The target is a YdhG-like domain-containing protein from Actinomycetes.

Target sequence: MTAAAKPATIDEYIARLDEPAAARMRELRAVARETVPEADEAMKWGAPAFVHPRGTILFVCSAHRRHANVTFTPSTREAFAEELAAFETGKGSVKLPYVAPVPVPLLRRMITHRLREFEDEGVNWM

Starting binder: STAADRRRYQETFEVYLGHIGDETEPSVDNFAQMLQQALPLSRRRAVRIARRLVRRYLRRKRAAQ

Co-folded model of the target and the binder:
Amino acid sequence: MTAAAKPATIDEYIARLDEPAAARMRELRAVARETVPEADEAMKWGAPAFVHPRGTILFVCSAHRRHANVTFTPSTREAFAEELAAFETGKGSVKLPYVAPVPVPLLRRMITHRLREFEDEGVNWM
Amino acid sequence: STAADRRRYQETFEVYLGHIGDETEPSVDNFAQMLQQALPLSRRRAVRIARRLVRRYLRRKRAAQ
């Protein structure tokens, strides 16, 4: 078996994951598709990305051992600081432990905020 | 580059580190890709910046052990 090439598609990325990571990533992809059906799917920085038709990255998801990360612009993450108080966060990221449900309404609002900051205010990735 | 540019490079690196998590070592190529998404940089320049920041981070991490 040759050394594994980087996955070229979100399907390939998910296919390499064990559960519960694979299910979590499918769930996050479904939220993205529902919230921004016009977004293109891509691989960015080694992980699934959802890209505006005009080319800016909206957000990225990555699978880790005990949680997924969803990574937004710092401006989007900061806009939800109070609502994210119970979550572990980074500068642009939110950890979503596999043992807890995805906070779908909150995530949808964050995705929508990121979309609006690009379309209405011209905020590109970062 | 200006001080504002260097600040943007470092902020972008912090976002990248959050993205990959504590258990994944940073990749120069992947971080260079993020730099190019965030800033108007050529690939060659983005790779040079990424190499410098990743090397510095790894040196500091080893020294703290």

Every structure and outcome here reflects how a prediction model sees the interface, and none is a laboratory measurement.

## Trial 1: G18R

Problem: What happens when G18R puts a long, positive side chain on the binder's first helix?

Solution: The mutation is predicted to be harmful. Arg18 keeps glycine's backbone hydrogen bond to target Asn69 and reaches target Gly90, but contacts shift elsewhere: some form, while binder Glu14 and Val15 lose target Lys91 and Pro74, respectively. The bulk may unseat the helix. The starting design remains the incumbent, the best so far.

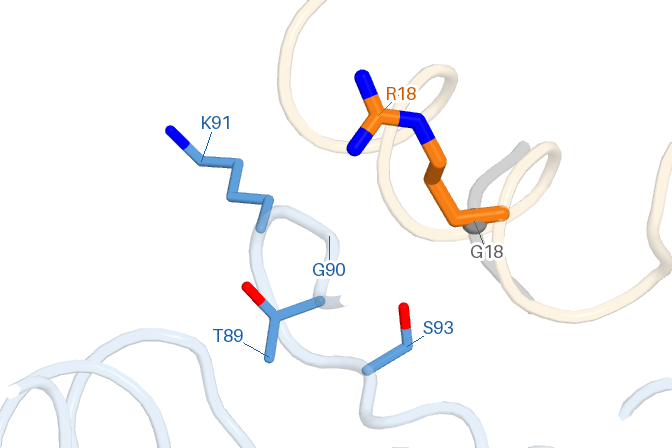
G18R beside target Gly90, Lys91 and Ser93, with the old side chain gray, the new one orange and target residues blue. Here and below, any dashes link polar atoms that lie close in one sampled model; only those that persist from model to model count as bonds in the text.

## Trial 2: M34R

Problem: How does arginine fare in the second helix, as M34R?

Solution: It underperforms badly in silico. Arg34 lies against target Trp45 as methionine does, but binder Asn30 and Gln33 lose that residue. A charged group probably suits this aromatic surface poorly.

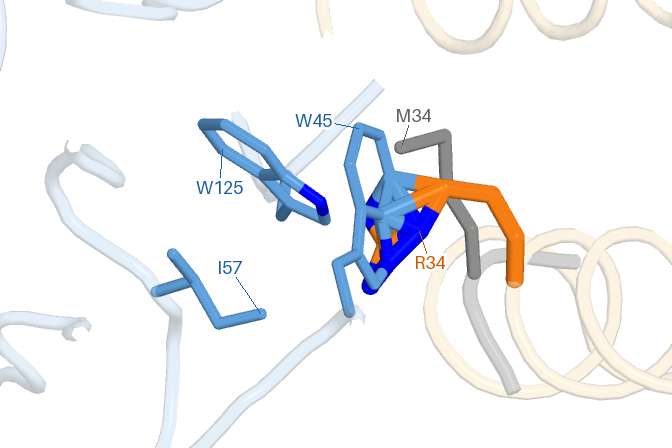
M34R with target Trp45, Ile57 and Trp125.

## Trial 3: E23K

Problem: What does reversing a charge in the binder's loop, E23K, do?

Solution: The variant is predicted to bind worse. Glu23 forms a salt bridge with target Arg65, whereas Lys23 finds no lasting partner. Repulsion between the two positive side chains is a plausible cause.

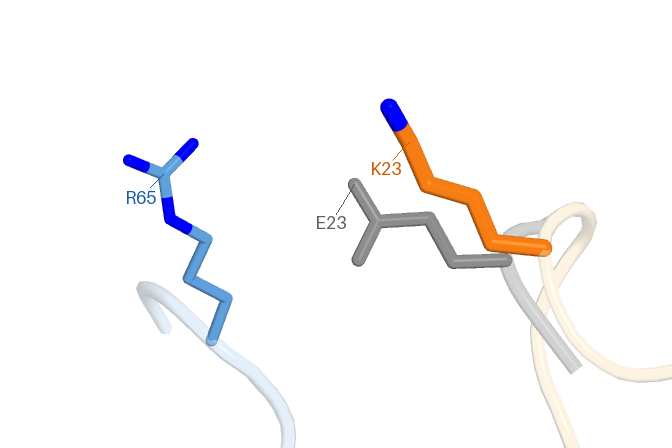
E23K with target Arg65.

## Trial 4: E11D

Problem: Does shortening a first-helix acid through E11D matter?

Solution: It is predicted to be harmless, with no gain. Asp11 still rests against target Lys91 and adds a salt bridge to it. Such pairs often contribute little when water competes for them, which may apply here.

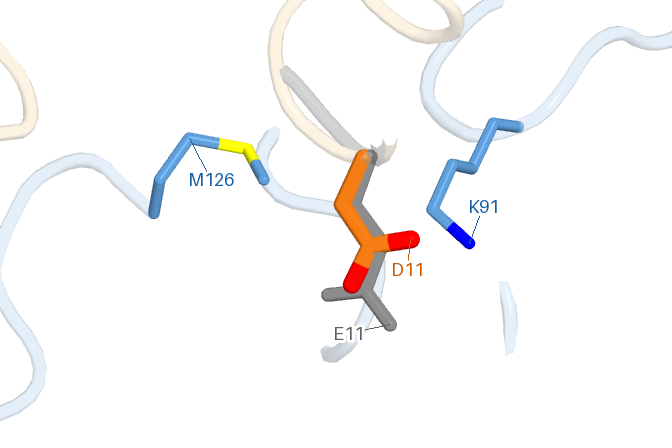
E11D with target Lys91 and Met126.

## Trial 5: V15I

Problem: V15I adds a single carbon in the first helix. What follows?

Solution: The variant is predicted to bind far worse. Ile15 touches the same target residues as valine, Pro74, Lys91 and Met126, while binder Glu14 loses Lys91. That small difference hardly explains the drop, though the site may be too tight for a larger residue.

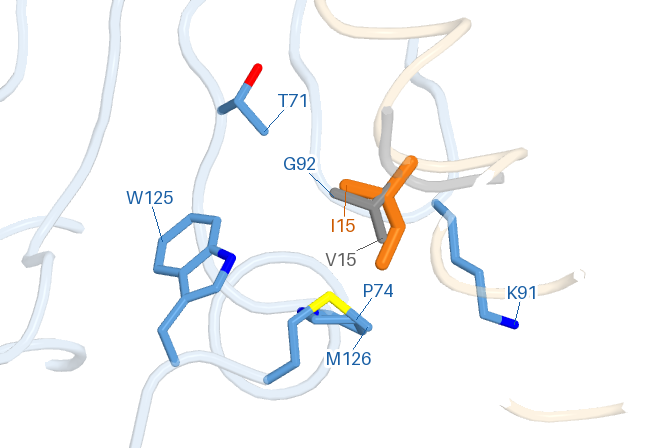
V15I among target Pro74, Lys91, Trp125 and Met126.

## Trial 6: E14D

Problem: What comes of trimming the neighbouring glutamate with E14D?

Solution: The design ties with the incumbent in silico. Either acid sits against target Lys91, so length seems unimportant here. A new hydrogen bond from binder Arg8 to the backbone of target Met126 brings no evident benefit.

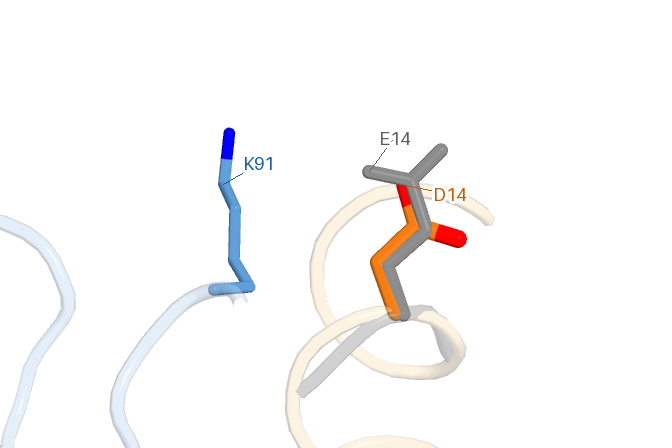
E14D with target Lys91.

## Trial 7: Q33L

Problem: How does the second helix respond when Q33L swaps an amide for a hydrocarbon?

Solution: The mutation is predicted to be very harmful. Gln33 lies against target Trp45 and hydrogen-bonds to its backbone, while Leu33 only grazes it. Binder His19 also loses its hydrogen bond and packing with Trp45, so the damage may come from disturbing both helices' hold on that residue.

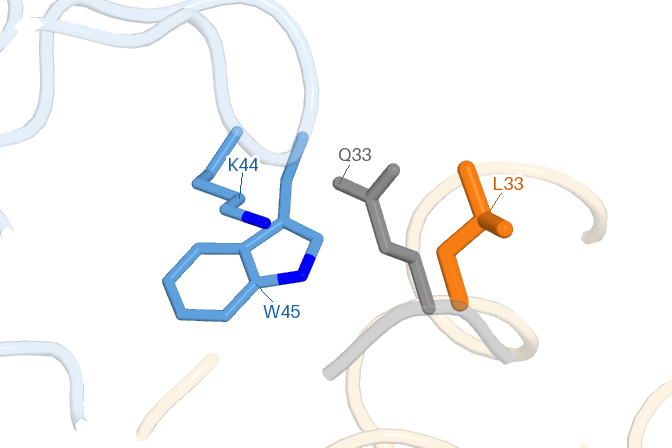
Q33L with target Lys44 and Trp45.

## Trial 8: M34W

Problem: What does a large aromatic ring do in the second helix, as M34W?

Solution: It underperforms by a wide margin in silico. Trp34 retains contact with target Trp45, but binder Asn30 and Gln33 lose theirs. Being hydrophobic appears insufficient: the rigid ring probably cannot settle where a slender, flexible methionine does.

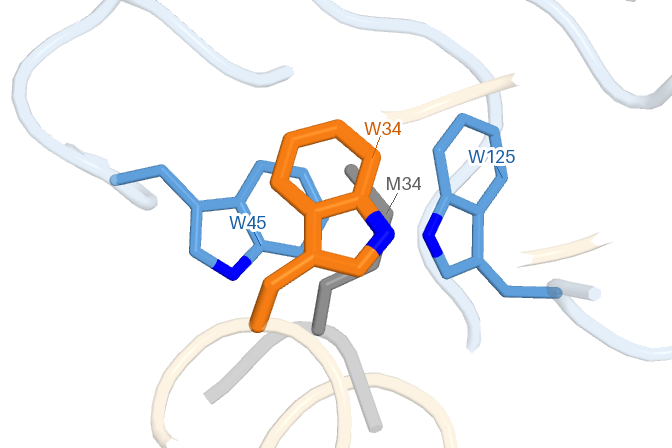
M34W with target Trp45 and Trp125.

## Trial 9: V15P

Problem: What is the effect of V15P, within the first helix?

Solution: Predicted binding is far worse. Valine nestles among target Pro74, Lys91 and Met126, but the proline variant cannot be placed reliably on the target. Proline lacks the backbone hydrogen a helix needs, so it probably distorts this segment.

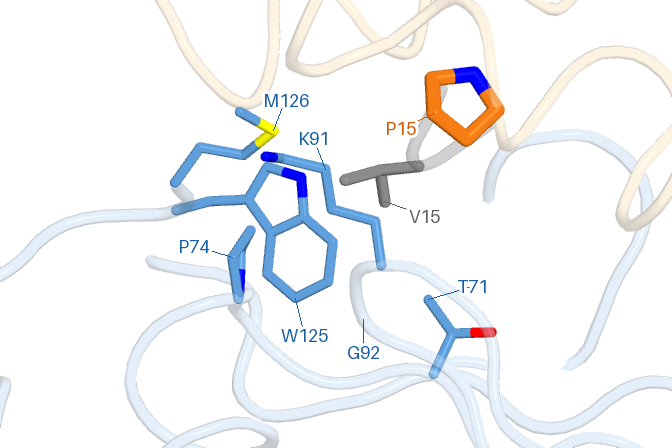
V15P overlaid on the earlier design's pose, with target Pro74, Lys91 and Met126.

## Trial 10: H19I

Problem: H19I replaces a polar ring late in the first helix with a branched hydrocarbon. How does it compare?

Solution: The swap is predicted to be neutral. Ile19 keeps histidine's packing with target Trp45 and Thr71 and adds Val60. It gives up hydrogen bonds to target Trp45, His64 and Asn69, and binder Gln33 loses Trp45 too. Extra nonpolar contact may offset those losses.

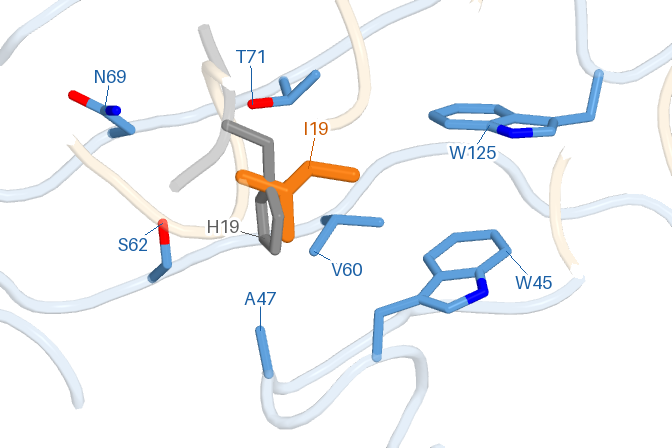
H19I among target Trp45, Val60, Ser62 and Thr71.

## Trial 11: Q33T

Problem: What happens with a small polar residue in the second helix, as Q33T?

Solution: The mutation is predicted to be harmless, though no improvement. Thr33 makes no persistent target contact and binder Asn30 leaves target Trp45, while binder Val15 gains it. Glutamine's contacts therefore look dispensable. Unlike leucine, threonine leaves binder His19 engaged, which may explain the difference.

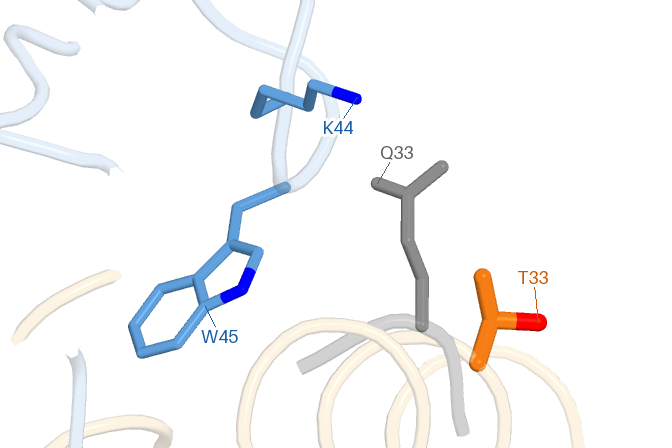
Q33T with target Lys44 and Trp45.

## Trial 12: Q37D

Problem: Q37D places a negative charge farther along the second helix. What results?

Solution: It outperforms the starting design in silico and becomes the incumbent. Gln37 only leans on target Ile57. Asp37 keeps that contact, adding a salt bridge to target Lys44 and a hydrogen bond to target Trp45. The short acid seems well placed for these polar partners.

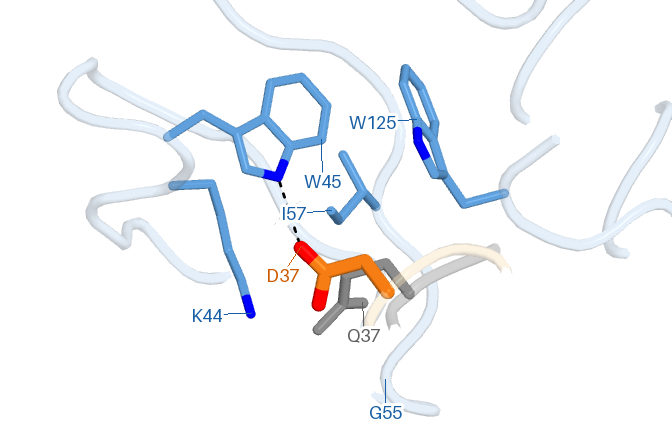
Q37D with target Lys44, Trp45 and Ile57.

## Trial 13: E23D

Problem: With Q37D carried forward, what does shortening the loop acid through E23D do?

Solution: Predicted binding is about unchanged. Asp23 loses the salt bridge and packing with target Arg65, while binder Thr12 picks up target Met126. The bridge appears optional, suggesting that lysine's penalty here comes from its positive charge.

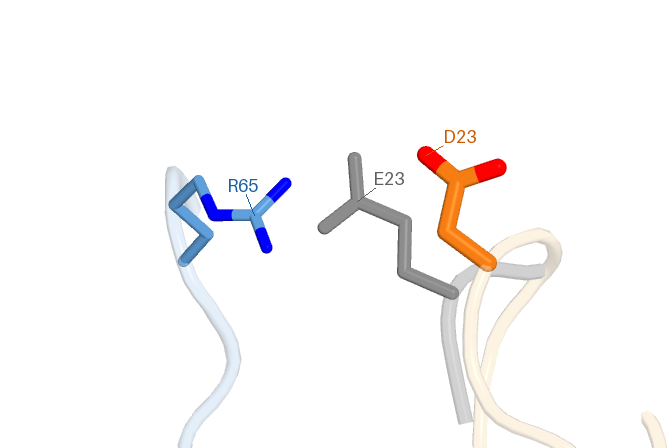
E23D with target Arg65.

## Trial 14: E11R

Problem: How does a charge reversal in the first helix, E11R, play out?

Solution: It matches the incumbent in silico. Arg11 lies alongside target Lys91 just as glutamate does. Since aspartate is tolerated too, this contact probably depends little on charge.

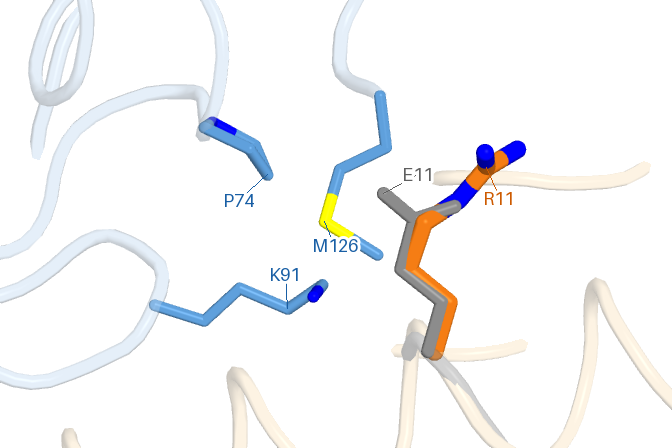
E11R with target Pro74, Lys91 and Met126.

## Trial 15: H19M

Problem: What does a flexible, unbranched side chain do late in the first helix, as H19M?

Solution: The mutation is predicted to be helpful, and joins Q37D in the incumbent. Met19 loses histidine's hydrogen bond to target Trp45 but still touches it, and extends to target Val60 and Thr71. Unlike isoleucine, it preserves the full set of backbone hydrogen bonds to target Ser62, His64 and Asn69, which likely lets the added packing pay off.

Elsewhere, binder Gly18 gains a backbone hydrogen bond to target Ser93, and binder Asp37 settles against Trp45. The improvement comes even though binder Asp22 and Asp37 lose salt bridges to target Lys95 and Lys44, respectively.

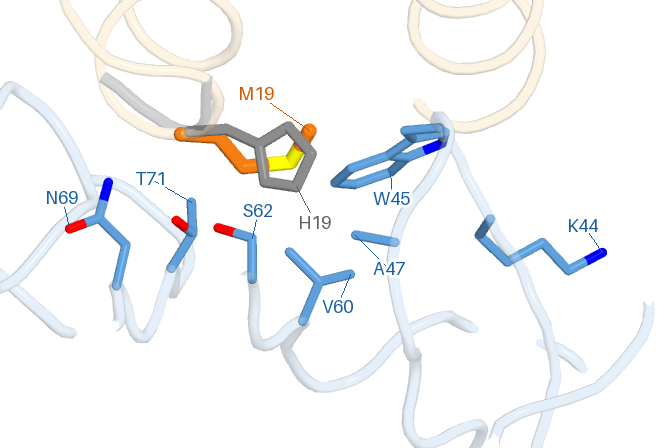
H19M among target Trp45, Val60, Ser62, Asn69 and Thr71.

## Trial 16: G21A

Problem: What changes when G21A adds a methyl group to the binder's loop?

Solution: The variant is predicted to bind about as well as the incumbent. Gly21 only brushes target His64 and Asn69, whereas Ala21 rests on His64. Binder Glu23 gains contacts with target His64 and Arg65, but binder Gly18 and Ile20 lose backbone hydrogen bonds to target Ser93 and His64. These changes may cancel.

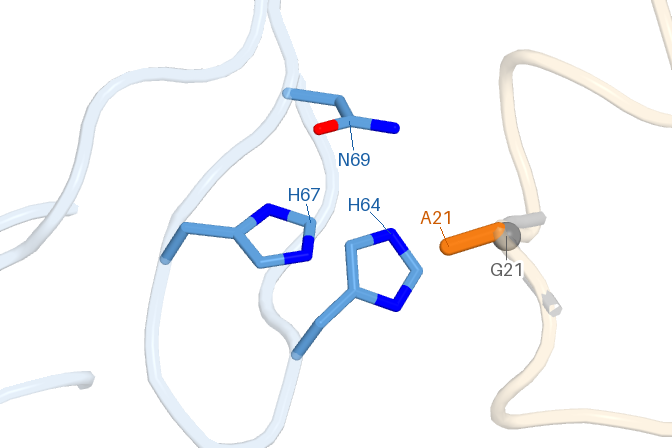
G21A with target His64, His67 and Asn69.

## Trial 17: M34H

Problem: How does a small polar ring fare in the second helix, as M34H?

Solution: It is predicted to be severely harmful. Like methionine in the incumbent, His34 touches target Trp45 and Trp125, and it adds a hydrogen bond to Trp125. Binder Asp37 regains target Lys44, while binder Gln33 loses its hydrogen bond to Trp45. These contacts do not explain so large a fall, though burying a polar ring between tryptophans may be costly.

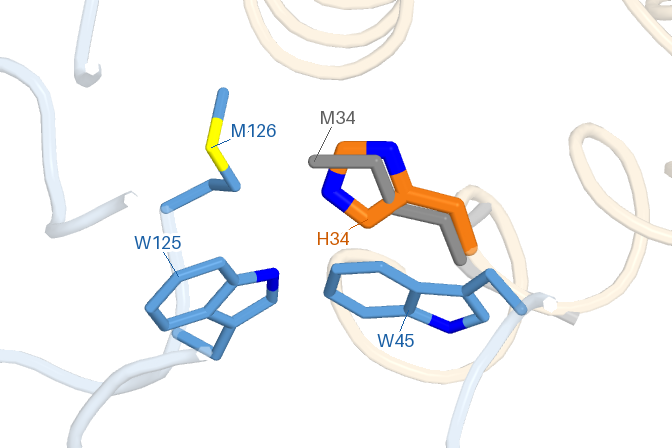
M34H with target Trp45, Trp125 and Met126.

## The resulting design

The overall best carries Q37D and H19M. It far outperforms the starting design in silico, and its interface is predicted with confidence.

Final binder: STAADRRRYQETFEVYLGMIGDETEPSVDNFAQMLQDALPLSRRRAVRIARRLVRRYLRRKRAAQ

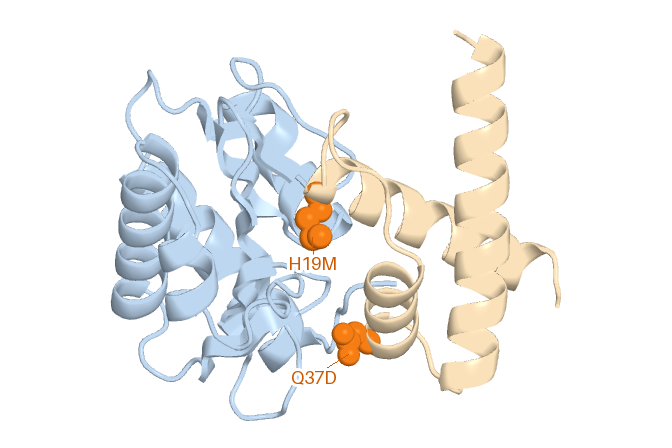
The whole final complex, with the target pale blue, the binder pale orange and the side chains changed by H19M and Q37D as orange spheres.

## What this target wants

The predictions favor a binder whose two helices converge on target Trp45. At binder position 19, they prefer a flexible, nonpolar methionine that reaches target Val60 and Thr71 while leaving its backbone hydrogen bonds intact. At position 37 they prefer aspartate, whose hydrogen bond to Trp45 persists in the final design although its salt bridge does not.

Binder Val15 and Met34 appear to need a close nonpolar fit. Valine is strongly preferred to isoleucine or proline against target Pro74 and Lys91, and methionine to charged or ring-shaped replacements beside target Trp45 and Trp125.

Binder positions 11, 14 and 21 tolerate the mutations tried, position 23 accepts either acid, and position 33 accepts glutamine or threonine. The predictions argue against arginine at position 18, leucine at position 33, and a positive charge at position 23 near target Arg65.